Interviewer: The target is a GRAM domain-containing protein from Mesangiospermae.

Its sequence is: MAEGGYEKVFQNTFENAPEEKLLKYYGCYLSTSAGPVAGVLYLSTAKVAFCSDDPLSYKVPESEEVRMSYYKVVITLQQLKAVNASTSKTNSVEKYIQIISVDNHEFWFMGFVYYDSAVKNLQGVLQARQS

The starting minibinder is: QKIEDFFIFPLEQEEDGKTILALLVNFRYLGSIEIQTYSFKFETDEEMLEAEKELKKYFKENQ

The two are predicted to dock like this:
């Protein structure tokens, strides 16, 4: 159960094709308007997908109620446009991965323990997608 | 349209072996869970810092 945990989470969290296989997963943070949010970035045979570990809060319109929802990002491999390395200007050797989809949405990830592996594998699937 | 929260962060980005100055801008409209994310490129630190100041003013005024 524990060793297959991330595979099971991936299958339960995202809409996946029956033949789709999970290749890699990375603990990381997504840059958000509330600052970095912890989660897991999944790389599969069909997509790059992120889900936050905990729900994000937001205010309900015309109410003082605060609600919670897990934050998800789904980018199919066909939608990948760019995977770029980036470095913090204002602090130490903090490193980021910028992912851009073909419709020009941007997603910024940080806090990878295995940063070089994440860059290599994400850039690799982008290049393998050609033609 | 009102801003719920925002995060602005200066950074360096490598593109084709070149270092590029940029501002990472995240914000969320009031009532939305969707994070709006933009990056803006700059030629000098002075231009980047001025833009950061103007963006922070805009977001604070619209919260």
């Amino acid at each position: 159960m524990a060793e297959g945990g991330y595979e099971k989470v991936f299958q339960n969290t995202f809409e996946n094709a029956p033949e789709e296989k999970l290749l890699k997963y990375y603990g990381c943070y997504l840059s958000t308007s509330a600052g970095p949010v912890a989660g897991v970035l999944y790389l599969s045979t069909a997509k790059v997908a992120f889900c936050s570990d905990d729900p994000l809060s937001y205010k309900v319109p015309e109410s003082e109620e605060v609600r919670m929802s897990y934050y998800k990002v789904v980018i199919t491999l066909q939608q990948l446009k760019a995977v770029n390395a980036s470095t913090s200007k204002t602090n130490s050797v903090e490193k980021y991965i910028q992912i851009i989809s073909v419709d020009n949405h941007e997603f910024w990830f940080m806090g990878f323990v295995y940063y070089d592996s994440a860059v290599k594998n994400l850039q690799g699937v982008l290049q393998a997608r050609q033609s | 349209q009102k801003i719920e929260d925002f995060f602005i962060f200066p950074l360096e980005q490598e593109e084709d072996g070149k270092t590029i100055l940029a501002l990472l801008v995240n914000f969320r409209y009031l009532g939305s869970i969707e994070i709006q994310t933009y990056s803006f490129k700059f030629e000098t630190d002075e231009e980047m810092l001025e833009a950061e100041k103007e963006l922070k003013k805009y977001f604070k005024e619209n919260q």

Designer: Every structure and every effect on binding here comes from computation, not from experiment.

Interviewer: What does P10->W + R28->W do to the binder?

Designer: Binder P10 grazes target K89 and T90, while R28 lies against target Y58 and hydrogen-bonds to the S57 backbone. The pair is predicted to diminish binding greatly. W10 gains a backbone bond to target K89, and W28 reaches Y58, V60 and P61, but the S57 bond goes, as does binder D5's bond to target S33. The added bulk may fit poorly.

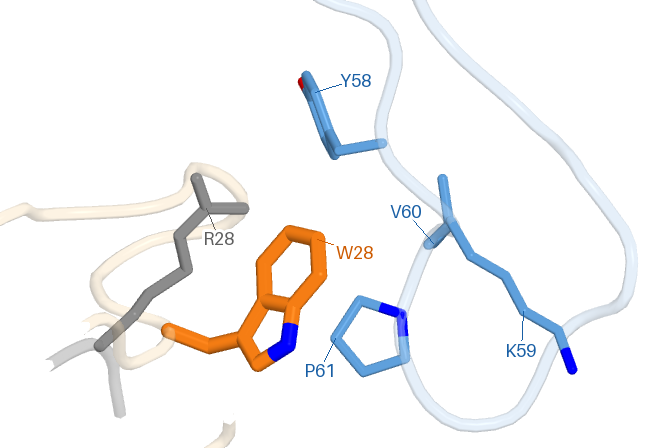
R28->W near target Y58, V60 and P61, with the old side chain gray, the new one orange and target residues blue. Throughout, dashed lines are the polar contacts of just the one model drawn; the text goes by what most predictions agree on, which may be fewer bonds.

Interviewer: And D5->S + L30->V?

Designer: D5, on the binder's first strand, hydrogen-bonds to target S33, and loop residue L30 brushes target K59. Predicted binding is weaker. S5 keeps the bond and V30 has no stable partner, small differences that don't clearly explain the loss.

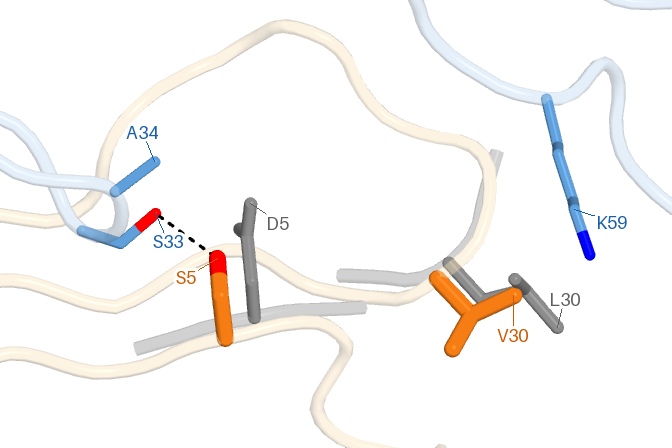
D5->S + L30->V with target S33, A34 and K59.

Interviewer: What about R28->L + S39->K?

Designer: R28 meets target S57 and Y58. S39, on the third strand, hydrogen-bonds to target E106 and rests against W108. This variant is predicted to impair binding severely. No reliable bound arrangement emerges, so there are no new contacts to interpret.

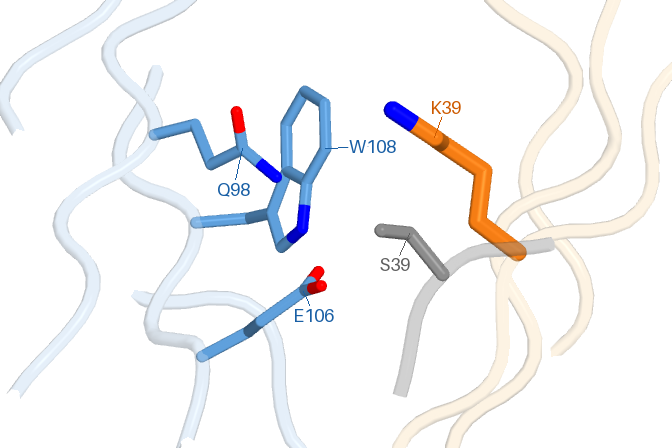
S39->K with target Q98, E106 and W108.

Interviewer: How does D5->H + N26->I fare?

Designer: D5 bonds to target S33. N26, on the second strand, covers target S31 to S33 and bonds to both the side chain and backbone of S31. The combination is predicted to be very harmful. Both new residues still touch that stretch, but without hydrogen bonds. Losing polar contacts at both positions with little compensation may be the cost.

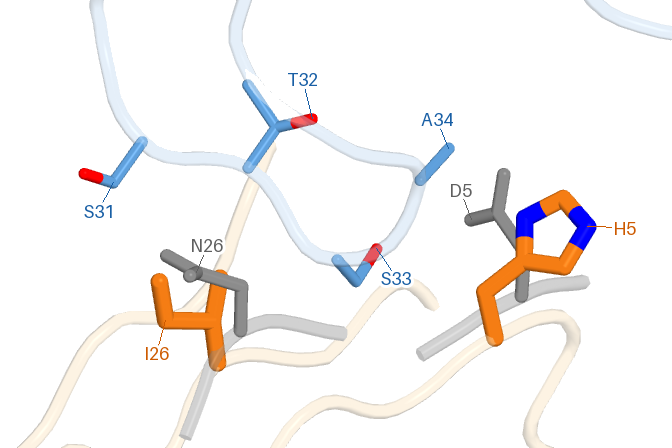
D5->H + N26->I along target S31 to A34.

Interviewer: What happens with Q13->H + I35->D?

Designer: Q13, on the first strand, touches target S86 and bonds to Q98. Loop residue I35 sits against target T32 and Y71, its backbone bonding to Y71. These changes are predicted to improve binding, and the variant becomes the baseline. H13 bonds to target S86 and touches Y96, while D35 adds bonds to the side chain and backbone of target S33. Binder E12 and E14 also gain backbone bonds to target K89 and T87. That strand pairing may contribute, though neither change can be credited alone.

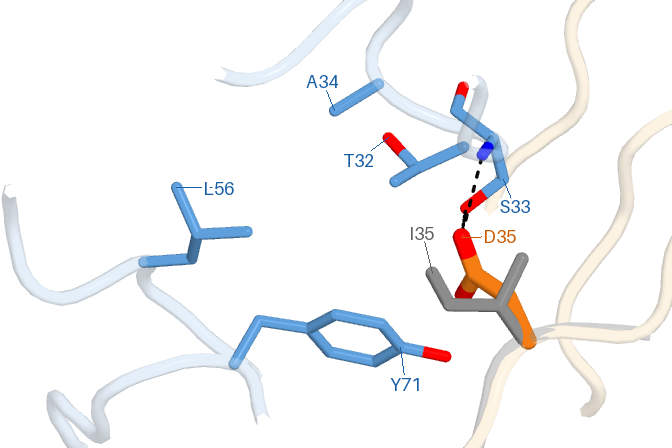
I35->D beside target T32, S33 and Y71.

Interviewer: On that baseline, what does D5->H + L21->N do?

Designer: D5 now simply rests on target S33, and second-strand L21 has no lasting contact. The pair is predicted to be deleterious. H5 touches target S33 and A34, and N21 bonds to target K89, but the binder shifts and its H13 no longer lies against target S86. The rearrangement may outweigh the new bond.

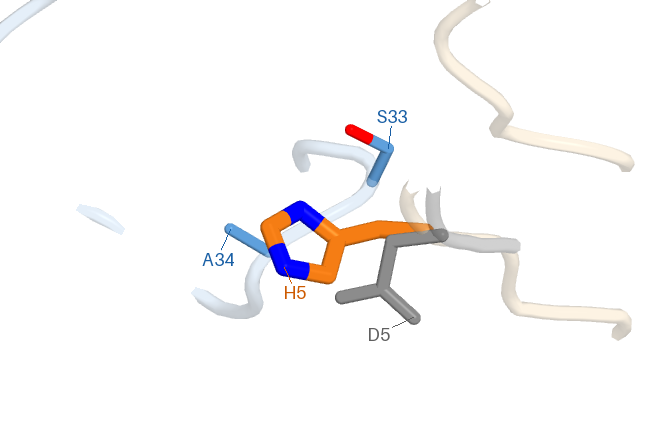
D5->H near target S33 and A34.

Interviewer: And F27->V + Y38->L?

Designer: These strand residues only skim the target, F27 at S33 and Y38 at N104 to E106. Predicted binding is much weaker. The contacts hardly change and don't explain it. Perhaps the rings support the binder's own fold.

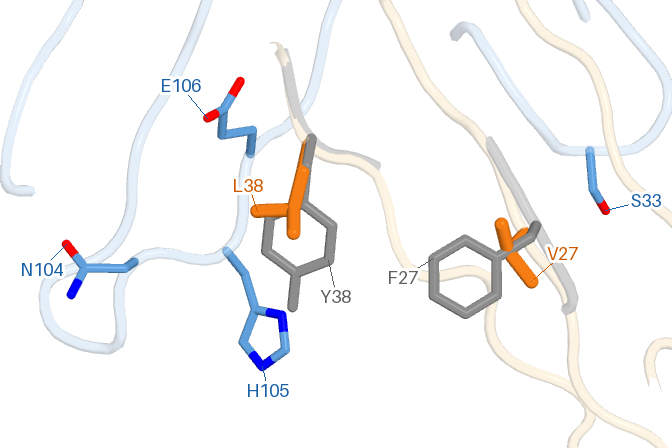
F27->V + Y38->L with target S33 and N104 to E106.

Interviewer: What comes of D5->S + H13->L?

Designer: D5 touches target S33, while H13 bonds to target S86 and touches Y96. The variant is predicted to be neutral, so the baseline stays. In a shifted pose, S5 bonds to target S33 and L13 lies against target N84 and Q98. Gains and losses plausibly cancel.

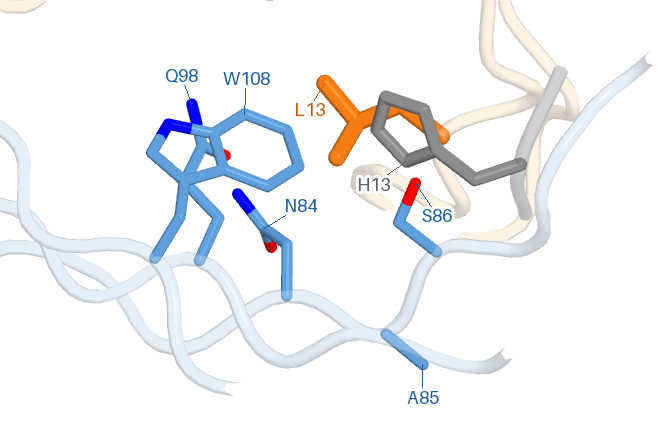
H13->L among target N84, S86 and Q98.

Interviewer: How about E14->W + F27->M?

Designer: E14 pairs with the backbone of target T87 and touches K89, and F27 grazes target S33. This is predicted to diminish binding sharply. W14 pairs with target A85 instead, binder E12 loses its backbone bond to target K89, and M27 remains marginal. Either the bulky tryptophan or the missing ring at 27 could be responsible.

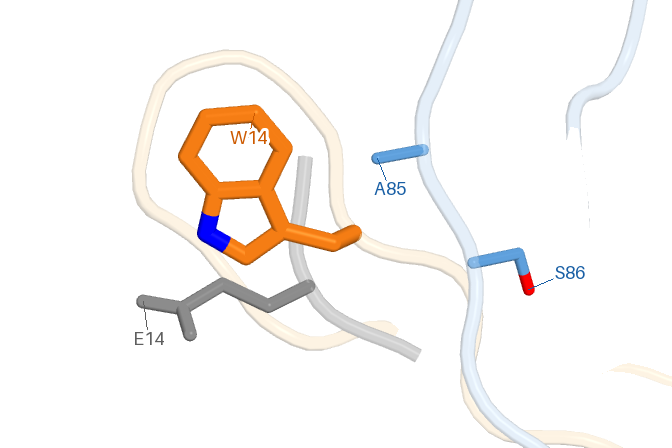
E14->W beside target A85 and S86.

Interviewer: And F27->H + R28->Y?

Designer: Both old residues lightly touch target S33, and R28 also skims S57 and Y58. Predicted binding is about the same. The binder moves, with H27 meeting target T32 and S33 and Y28 forming a backbone bond with target K59. Losses elsewhere, including binder F7's contacts with target G35 and P36, may offset this.

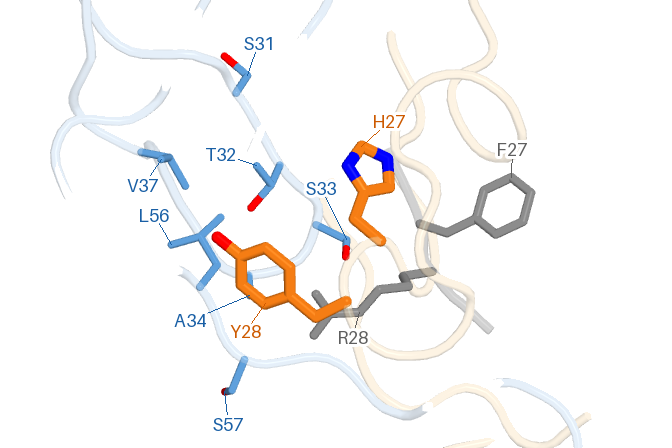
F27->H + R28->Y near target T32, S33, A34 and L56.

Interviewer: What does D5->N + G31->S do?

Designer: D5 rests on target S33, and loop residue G31 brushes target K59 and P61. The changes are predicted to impair binding. N5 keeps its contact and S31 has no steady one. The pose shifts, and binder E12 and E14 lose their backbone bonds to target K89 and T87. Glycine's flexibility might matter to the loop, but that isn't isolated.

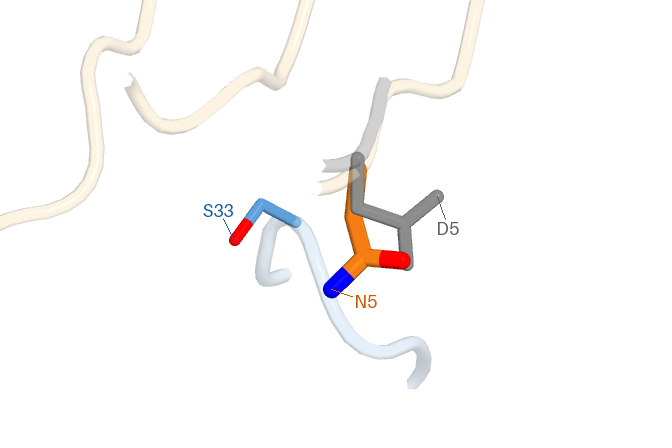
D5->N next to target S33.

Interviewer: What about R28->V + I33->V?

Designer: R28 grazes target S33, S57 and Y58, while loop residue I33 leans on target Y58. The pair is predicted to be strongly deleterious. V28 settles against target S33, but V33 scarcely reaches Y58, and the binder shifts. Shortening the side chain at 33 may remove useful hydrophobic contact.

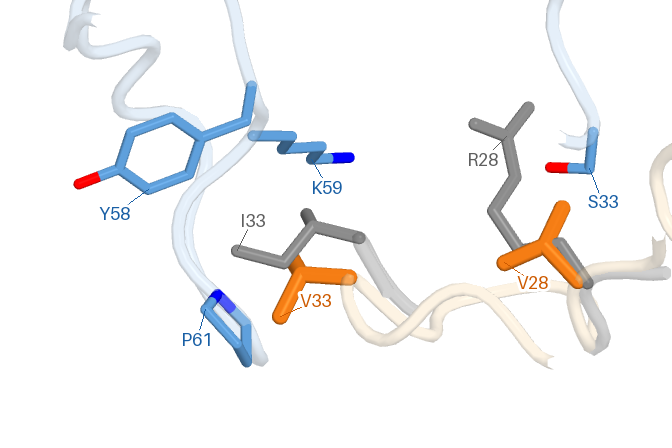
R28->V + I33->V with target S33, Y58 and K59.

Interviewer: And E12->D + G31->F?

Designer: E12 lies against target K89 and bonds to its backbone, and G31 skims target K59 and P61. This variant is predicted to be harmless, but isn't carried forward. D12 keeps the backbone bond, and F31 covers target K59 to P61. That gain may balance losses such as binder H13's bond to target S86.

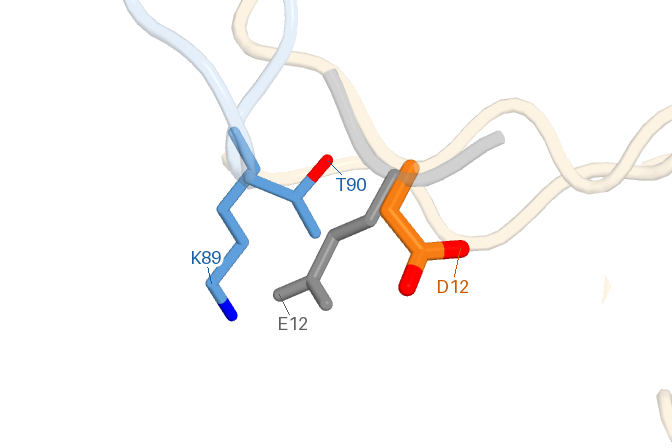
E12->D beside target K89 and T90.

Interviewer: How does F9->D + N26->I turn out?

Designer: First-strand F9 only brushes target Y96. N26 bonds to target S31 and covers S31 to S33. Together the changes are predicted to boost binding greatly, giving a new baseline. D9 hydrogen-bonds to target S88, T90 and Y96, while I26 retains the packing along S31 to S33. The binder shifts, and its P10 pairs with the backbone of target K89. A carboxylate suits a cluster of three hydroxyls, which is a plausible reason. Still, neither change appears alone, and N26->I was part of a large predicted loss in another context.

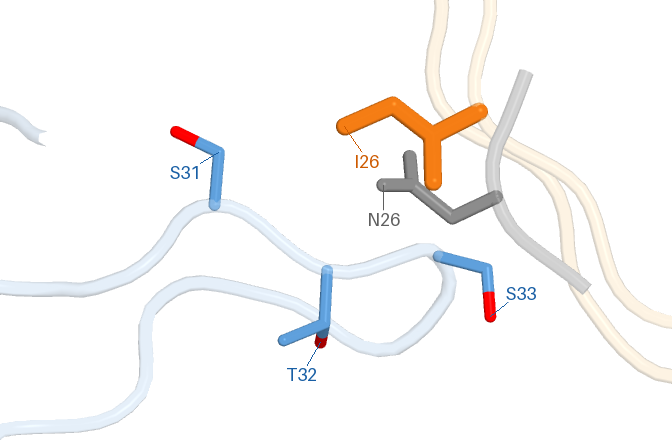
N26->I against target S31, T32 and S33.

Interviewer: From there, what does R28->V + Y38->R do?

Designer: R28 just reaches target S33, and Y38 just reaches target E106. Predicted binding is essentially unchanged. V28 rests on S33, R38 stays peripheral, and binder S39 loses contact with target W108. Neither old side chain seems essential here, which hints that the changes at 27 and 33 drove the earlier losses involving Y38->L and R28->V.

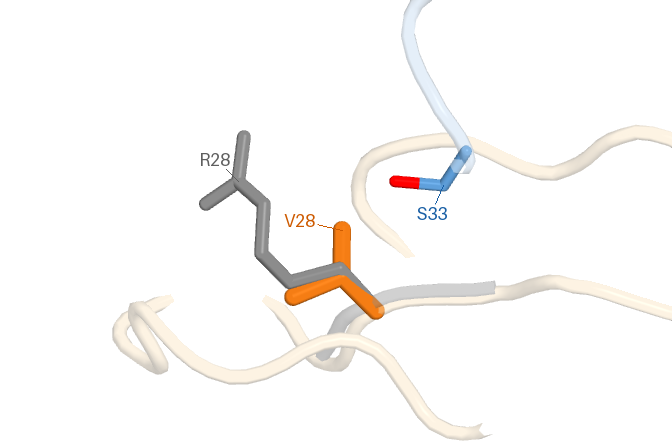
R28->V near target S33.

Interviewer: And H13->V + Q36->H?

Designer: H13 now bonds to target S86 and Q98 and touches N84 and W108, while third-strand Q36 has no stable partner. The pair is predicted to be neutral. V13 keeps only the N84 contact, H36 stays unengaged, and binder L11 gains contact with target S88. The bonds at 13 appear dispensable.

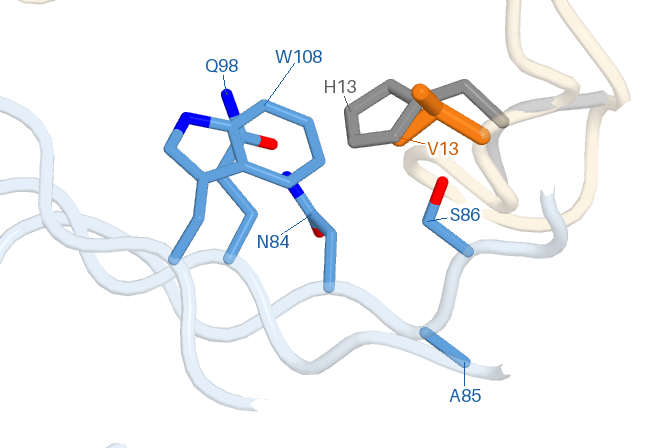
H13->V among target N84, S86, Q98 and W108.

Interviewer: What about D35->I + D45->E?

Designer: D35 bonds to target S33 and touches T32, and D45, on the helix, forms a salt bridge with target K89. Predicted binding holds about level, and the baseline stays. E45 preserves the bridge, and I35 lies against target T32 and Y71. Binder D5 regains its bond to target S33, possibly compensating for those lost at 35.

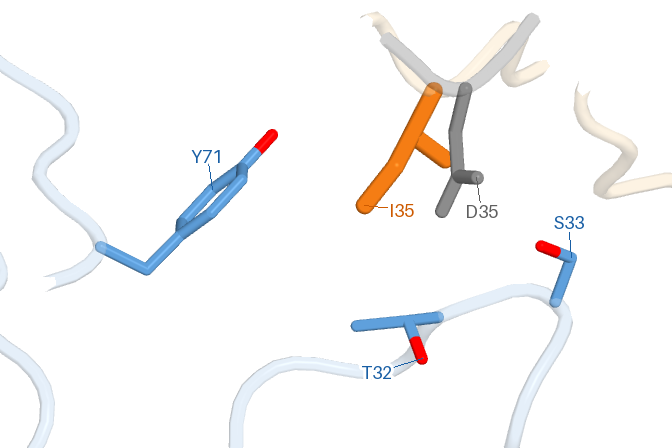
D35->I with target T32, S33 and Y71.

Interviewer: What happens with L11->A + S39->W?

Designer: First-strand L11 nestles against target Y96 and W108. S39 bonds to target Q98 and E106 and touches W108. This is predicted to be highly harmful. A11 reaches neither ring, and W39 touches W108 but loses the hydrogen bonds. Both the lost hydrophobic cover and the lost polar contacts could contribute.

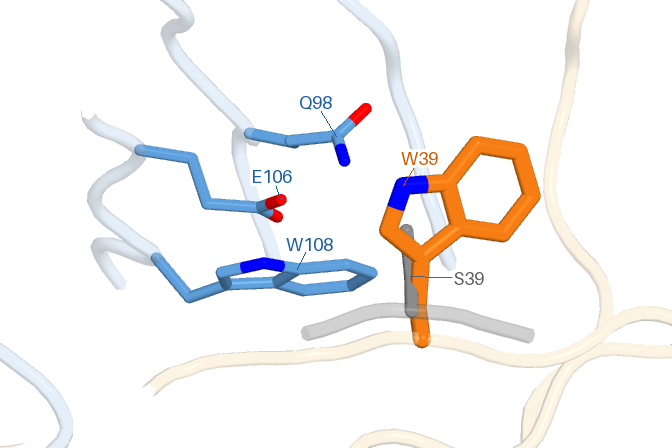
S39->W near target Q98, E106 and W108.

Interviewer: And L24->F + D35->L?

Designer: Second-strand L24 sits on target Y96 and W108, and D35 bonds to target S33. Predicted binding is weaker. F24 keeps both rings and adds target S31, while L35 gives up the S33 bonds and touches target T32 and Y71. Isoleucine at 35 makes the same trade in a neutral variant, so the larger ring at 24 is the likelier cause, though unproven.

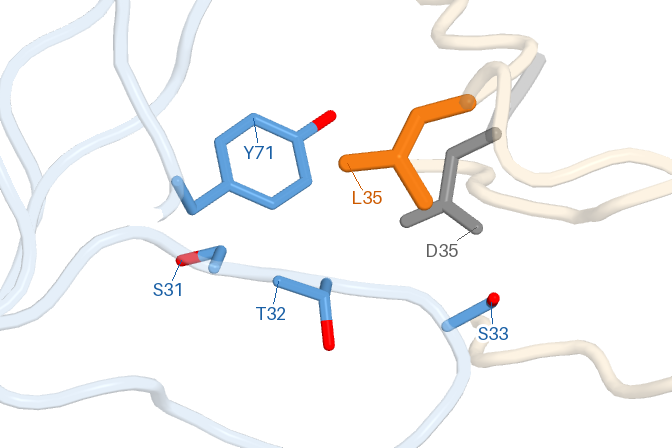
D35->L beside target T32, S33 and Y71.

Interviewer: Which design comes out best overall?

Designer: The one carrying F9->D + Q13->H + N26->I + I35->D. Its predicted binding is far stronger than the starting design's, and its interface is modelled with confidence.

Its sequence is: QKIEDFFIDPLEHEEDGKTILALLVIFRYLGSIEDQTYSFKFETDEEMLEAEKELKKYFKENQ

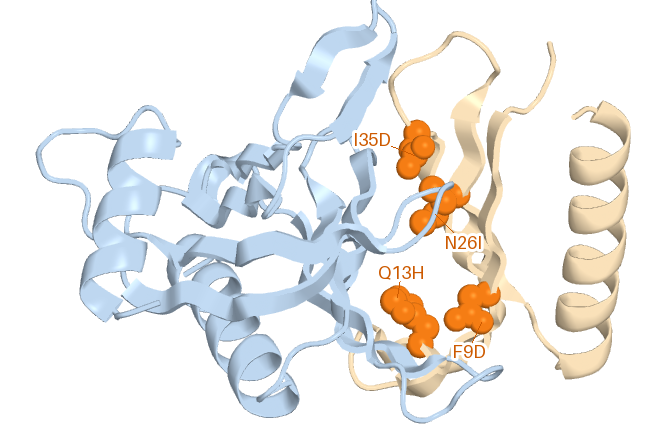
The final complex, with the target pale blue, the binder pale orange and the side chains that differ from the start as orange spheres.

Interviewer: What does this target want from a binder?

Designer: The predictions favor a strand that pairs with the target's backbone, here binder P10, E12 and E14 against target K89, T87 and A85. They favor an aspartate at binder position 9, facing the hydroxyls of target S88, T90 and Y96, and acidic residues at 12 and 45 near target K89. Leucines at 11 and 24 cover target Y96 and W108, and a small polar serine at 39 bonds to target Q98 and E106. Binder I26 and D35 hold the region around target T32 and S33, although 35, like 13, tolerates some hydrophobic replacement.

Because the changes come in pairs, the cautions are inferences. The predictions disfavor large residues at binder position 39, smaller ones at 11 or 33, more bulk at 14 or 24, histidine at 5, and losing the ring at 27. Extra contacts alone don't reliably strengthen predicted binding, especially when existing ones are lost in exchange.